# Designing a nanobody against ribosomal protein eL20

The target is archaeal eL20, a protein of the large ribosomal subunit, and the binder is a 122-residue nanobody.

Target sequence: MKAYRVNGSFEMGINRHQSFSKEFISQDMNHAKEKILCLLGSKHGVARRQVTVDEVLELKPDEITDPVVKHKIIDLHM

Starting nanobody: QVQLVESGGGSAQPGGSLRLSCAVSGSISGILSVGWFRQAPGKQRELVARITAASGSINYADSVKGRFTISRDNGWNTVYLQSNSLKPEDSAVYYCNVIQDSSSPYGSQLYWGQGTQVTVSS

Residues are numbered sequentially along each chain, without an antibody numbering scheme. Every structure and binding outcome here is computed rather than measured.

In the starting design, CDR3 lies along the target strand that carries Ser21, with the binder's Tyr106 against a largely aromatic patch. CDR2 meets the target's Glu55, Leu57, Lys60 and Glu63. The binder's Leu32 rests on target Thr65, while framework Phe37 packs against target Asp54 and Glu55, and framework Arg45 forms a salt bridge with Asp54.

Each variant is built on and compared with the baseline, the best design so far. Substitutions are always in the binder.

## S55T

Problem: Ser55 in CDR2 hydrogen-bonds to and rests against the target's Glu63. What happens to binding in the S55T variant?

Solution: Predicted binding stays put, and the baseline keeps serine. Threonine retains a hydroxyl and may serve similarly, though the variant's pose is too uncertain to tell.

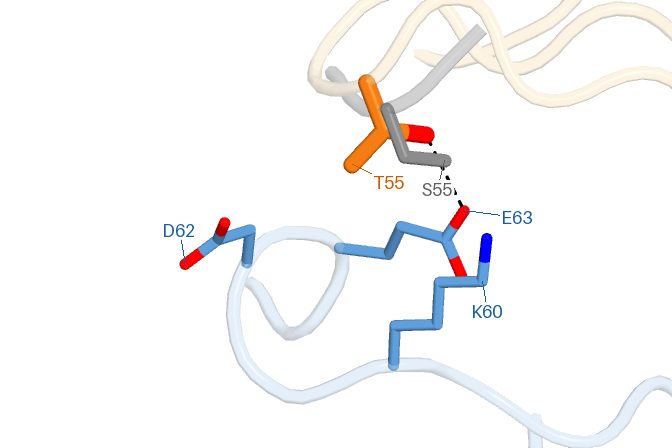
S55T near target Lys60, Asp62 and Glu63, with the old side chain gray, the new one orange and target residues blue. In every panel, a dashed line is a polar contact in that particular model; some don't hold up in repeat predictions, and the text doesn't count them.

## Y106S

Problem: Tyr106 in CDR3 packs against the target's Phe10, Gln18, Phe20 and His44, and its backbone hydrogen-bonds to that of Ser21. How does Y106S look for binding?

Solution: Poor; predicted binding deteriorates. No reliable pose emerges, but serine is probably too small to cover this patch.

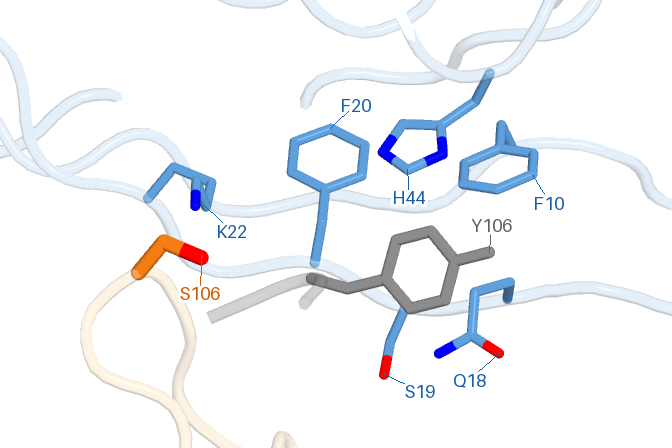
Y106S overlaid on the earlier pose, near target Phe10, Phe20 and His44.

## R50L

Problem: Arg50 in CDR2 forms a salt bridge with the target's Glu55 and touches Leu57. What would you expect R50L to do to binding?

Solution: Probably weaken it. The new contacts are uncertain, but leucine cannot form the salt bridge, and perhaps nothing in this variant compensates.

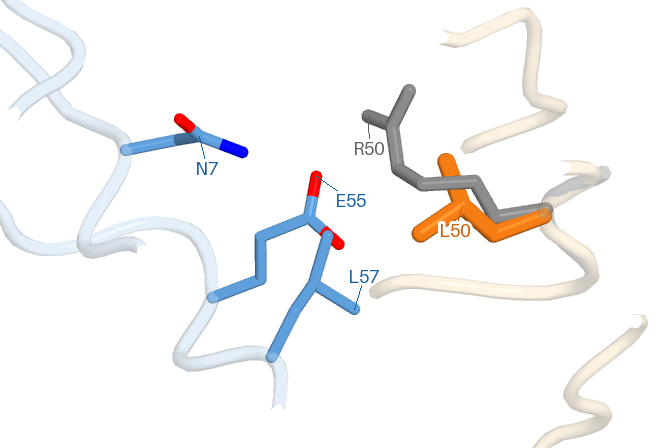
R50L overlaid on the earlier pose, near target Asn7, Glu55 and Leu57.

## L110F

Problem: Leu110 in CDR3 lies against the target's Asn7 and Ser21. Does L110F hurt or help binding?

Solution: It is predicted to hurt. The pose is unresolved, though a rigid ring may fit these strands less well than leucine.

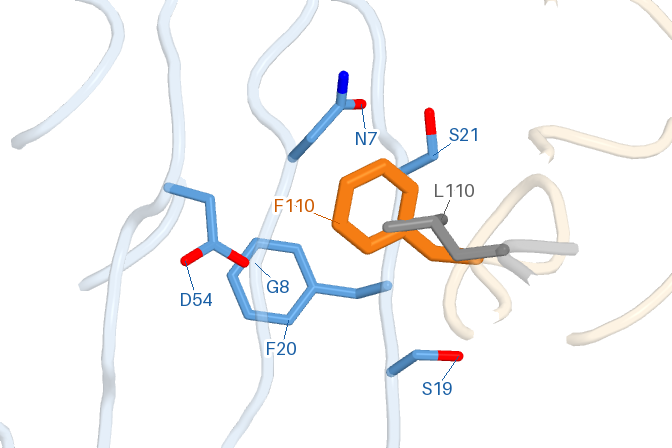
L110F near target Asn7, Ser19 and Ser21.

## A54Y/S55Q/S57Q

Problem: In CDR2, Ala54 touches the target's Glu63, Ser55 hydrogen-bonds to it, and Ser57 hydrogen-bonds to target Lys60. State whether A54Y/S55Q/S57Q is favourable or unfavourable for binding.

Solution: Unfavourable, by prediction. Larger side chains may crowd the loop, but the pose is uncertain and no single substitution can be blamed.

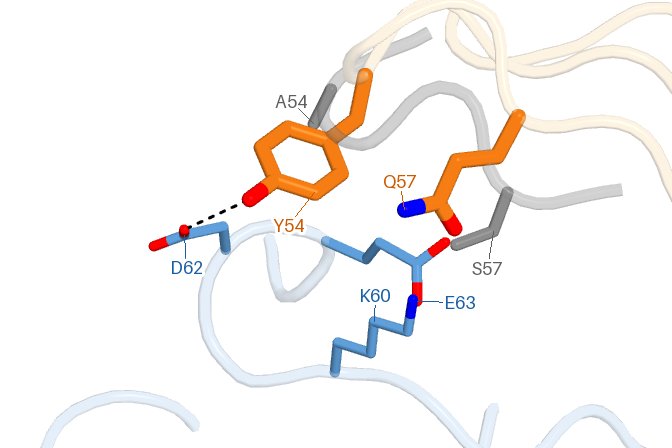
A54Y and S57Q near target Lys60, Asp62 and Glu63.

## S57K

Problem: Ser57 in CDR2 hydrogen-bonds to the target's Lys60. What happens to binding with S57K?

Solution: It likely goes down. There is no dependable pose, but lysine plausibly sacrifices the hydroxyl's bond while bringing two positive charges together.

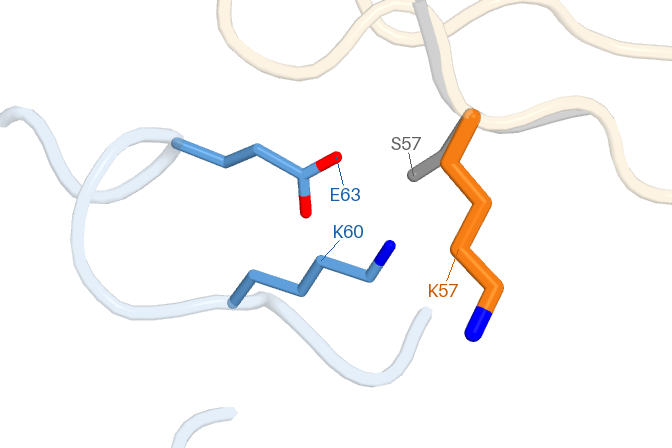
S57K overlaid on the earlier pose, near target Lys60 and Glu63.

## I99L

Problem: Ile99 in CDR3 only grazes the target's Arg5, Asn7 and Ser21. How does I99L look for binding?

Solution: Promising: predicted binding improves, and this variant becomes the baseline. Leu99 packs against Arg5, perhaps because branching farther from the backbone suits that long side chain. Nearby, the binder's Leu110 trades target Ser21 for Ser19, and its Ser108 loses a backbone hydrogen bond to Ser21.

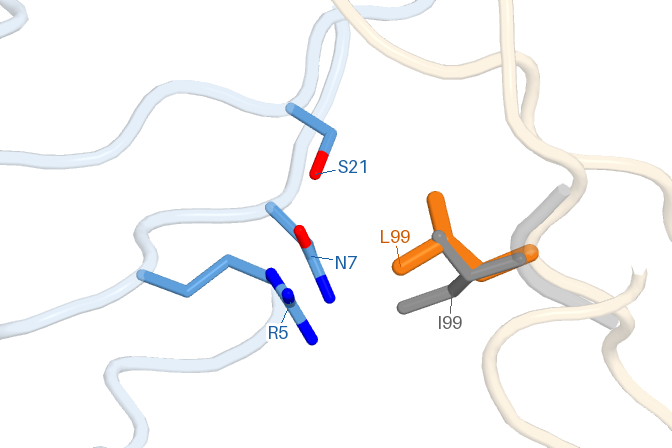
I99L near target Arg5, Asn7 and Ser21.

## A54M

Problem: In the new baseline, Ala54 in CDR2 just brushes the target's Asp62 and Glu63. What would you expect A54M to do to binding?

Solution: Probably weaken it. Its placement is unclear, but a larger hydrophobic side chain may have little to gain beside two carboxylates.

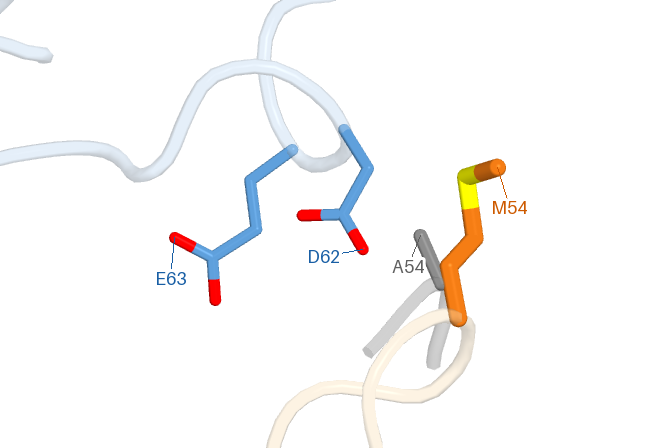
A54M near target Asp62 and Glu63.

## G107N

Problem: Gly107 in CDR3 makes only glancing contact with the target's Ser21 and Lys22. Does G107N hurt or help binding?

Solution: It is predicted to hurt badly, and no trustworthy pose results. The sparse contacts do not explain this; the loop may need glycine's flexibility or small size.

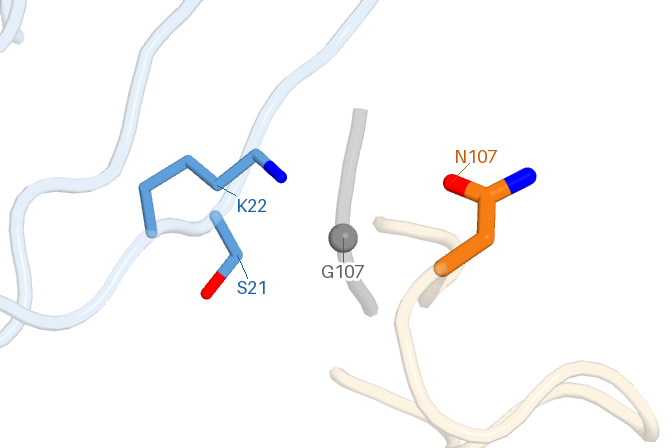
G107N overlaid on the earlier pose, near target Ser21 and Lys22.

## S57G

Problem: Ser57 in CDR2 now hydrogen-bonds to both Lys60 and Glu63 of the target. Is S57G favourable or unfavourable for binding?

Solution: Unfavourable in the model. The pose is uncertain, but glycine, like lysine, lacks the short hydroxyl side chain that seems to suit this spot.

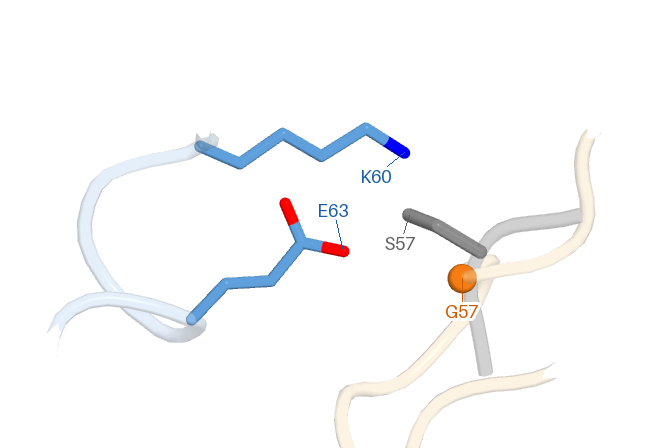
S57G near target Lys60 and Glu63.

## G107L

Problem: Gly107 in CDR3 sits at the fringe of the target's Ser21 and Lys22. What happens to binding in the G107L variant?

Solution: It likely drops sharply, with no settled pose. Polar and hydrophobic replacements fare alike, suggesting a constraint of space or backbone shape.

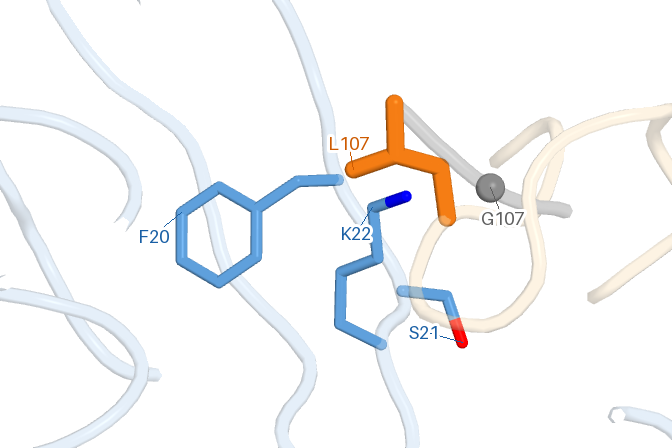
G107L overlaid on the earlier pose, near target Phe20, Ser21 and Lys22.

## L110G

Problem: Leu110 in CDR3 now rests on the target's Asn7 and Ser19. How does L110G look for binding?

Solution: Very poor; predicted binding deteriorates greatly. The structure is uncertain, but removing the side chain presumably costs packing and loosens the loop.

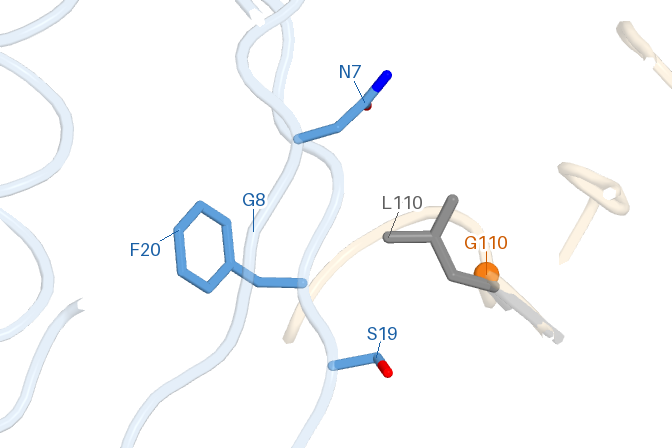
L110G near target Asn7, Ser19 and Phe20.

## N59M/Y106D/S108L

Problem: Asn59 in CDR2 skims the target's Leu57. In CDR3, Tyr106 covers the aromatic patch and Ser108 grazes target Phe20 and Ser21. What would you expect N59M/Y106D/S108L to do to binding?

Solution: Probably weaken it greatly. Replacing a ring with a small charged group is a plausible cause, but the pose is unreliable and the three effects cannot be separated.

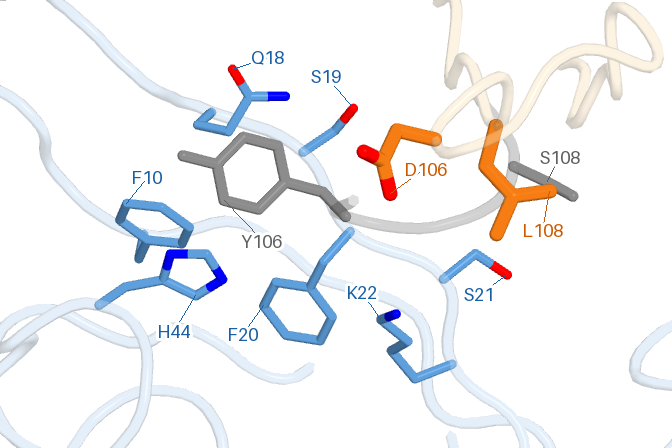
Y106D and S108L overlaid on the earlier pose, near target Phe10, Phe20, Ser21 and His44.

## L110F with Leu99 in place

Problem: With Leu99 present, Leu110 contacts the target's Asn7 and Ser19. Does L110F hurt or help in this setting?

Solution: It is again predicted to hurt, with the pose unresolved. Together with the glycine variant, this suggests a preference for a medium-sized aliphatic side chain.

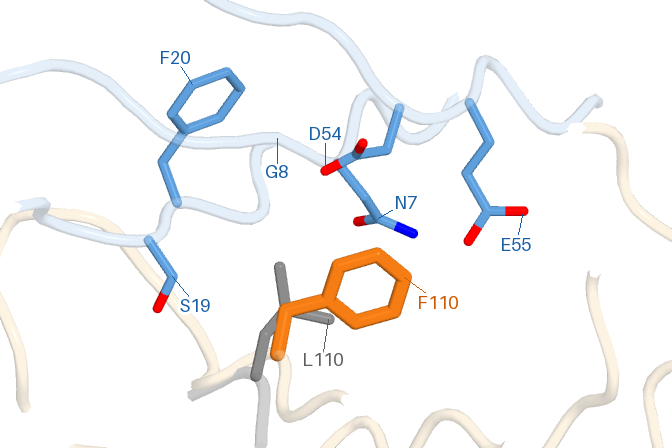
L110F near target Asn7, Ser19 and Phe20.

## A54P/S57F/Y106L

Problem: Ala54 brushes the target's Asp62 and Glu63, Ser57 bonds to its Lys60 and Glu63, and Tyr106 covers its aromatic patch. Is A54P/S57F/Y106L favourable or unfavourable for binding?

Solution: Strongly unfavourable, by prediction. No clear pose shows why; a stiffened CDR2, the missing serine hydroxyl and the lost ring at 106 could each contribute.

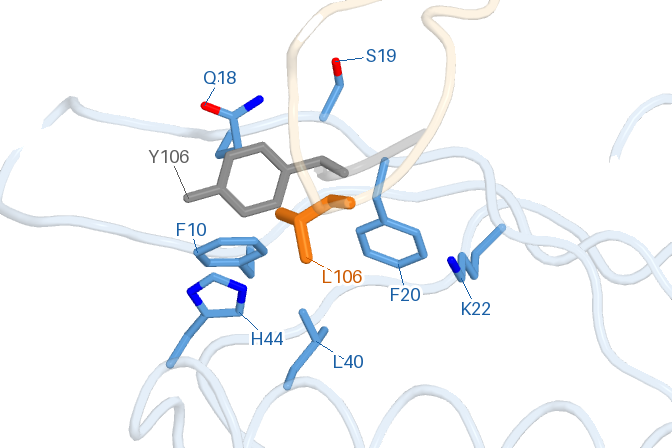
Y106L near target Phe10, Phe20, Leu40 and His44.

## R50M/P105D/Y106W

Problem: Arg50 in CDR2 pairs with the target's Glu55. In CDR3, the backbone of Pro105 hydrogen-bonds to target Lys22, and Tyr106 packs on target Phe10, Gln18, Phe20 and His44. What happens to binding with R50M/P105D/Y106W?

Solution: It likely goes up greatly, and all three substitutions join the baseline. The pose shifts. Trp106 keeps tyrosine's packing partners and adds target Leu40, though the backbone bond to Ser21 goes. Asp105 keeps the Lys22 bond and touches His44, while Met50 packs against target Glu63.

Elsewhere, the binder's Arg45 gains a salt bridge with Glu55, its Ser55 and Ser57 hydrogen-bond to target Asp62, and its Leu110 stops packing on Ser19. The larger ring may fill the patch better, and Arg45 may cover for Arg50, but no substitution can take the credit alone.

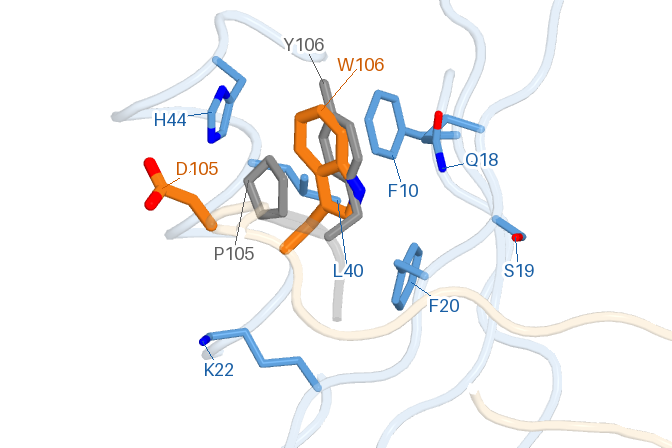
Y106W and P105D near target Phe10, Phe20, Lys22, Leu40 and His44.

## N59Y/L99W/S108N

Problem: Asn59 in CDR2 now packs against the target's Glu63. In CDR3, Leu99 lightly touches target Arg5, Ser21 and Thr65, and Ser108 again shares a backbone hydrogen bond with Ser21. How does N59Y/L99W/S108N look for binding?

Solution: Very poor; predicted binding falls steeply. Added bulk may disturb the fit, but with three changes and an uncertain pose the cause stays open.

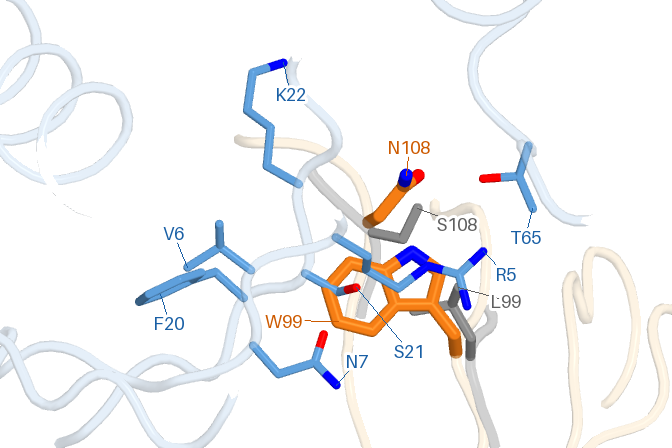
L99W and S108N overlaid on the earlier pose, near target Arg5, Asn7, Ser21 and Thr65.

## N59R

Problem: Asn59 in CDR2 lies against the target's Glu63. What would you expect N59R to do to binding?

Solution: Probably strengthen it greatly, and the substitution is kept. Arg59 forms a salt bridge with Glu63 and hydrogen-bonds to the backbone of target Glu58. Arginine's reach and positive charge appear well matched to this acidic stretch.

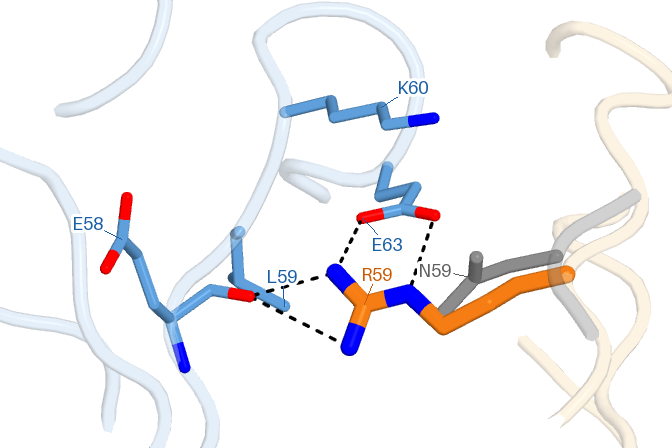
N59R near target Glu58, Lys60 and Glu63.

## What the target wants from a binder

The best design carries R50M/N59R/I99L/P105D/Y106W. It has a confidently modelled interface and is predicted to bind far better than the starting nanobody.

Final nanobody: QVQLVESGGGSAQPGGSLRLSCAVSGSISGILSVGWFRQAPGKQRELVAMITAASGSIRYADSVKGRFTISRDNGWNTVYLQSNSLKPEDSAVYYCNVLQDSSSDWGSQLYWGQGTQVTVSS

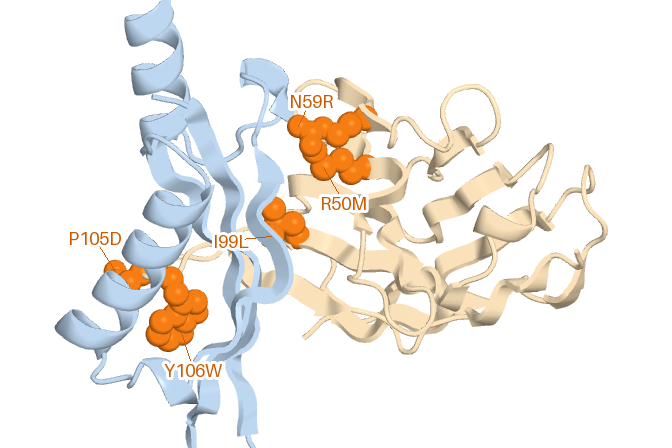
The final complex, with the target pale blue, the binder pale orange and side chains that differ from the start as orange spheres.

In CDR3, the predictions favour a large aromatic residue at 106, against the target's Phe10, Gln18, Phe20, Leu40 and His44. They also favour glycine at 107, leucine at 99 against target Arg5, and leucine at 110 against target Asn7. The binder's Ser108, Gln109 and Leu110 add hydrogen bonds along the target strand from Gln18 to Ser21. Asp105 and Met50 belong to the favoured design, but were tested only together with Trp106.

On the target's acidic side, the predictions favour arginine at 59 to pair with Glu63, and small hydroxyl side chains at 55 and 57 to bond with Asp62. Framework Arg45, never varied, pairs with target Asp54 and Glu55.

They disfavour shrinking 106, adding a side chain at 107, placing glycine or phenylalanine at 110, enlarging 54, replacing Ser57, and exchanging Arg50 for leucine on its own.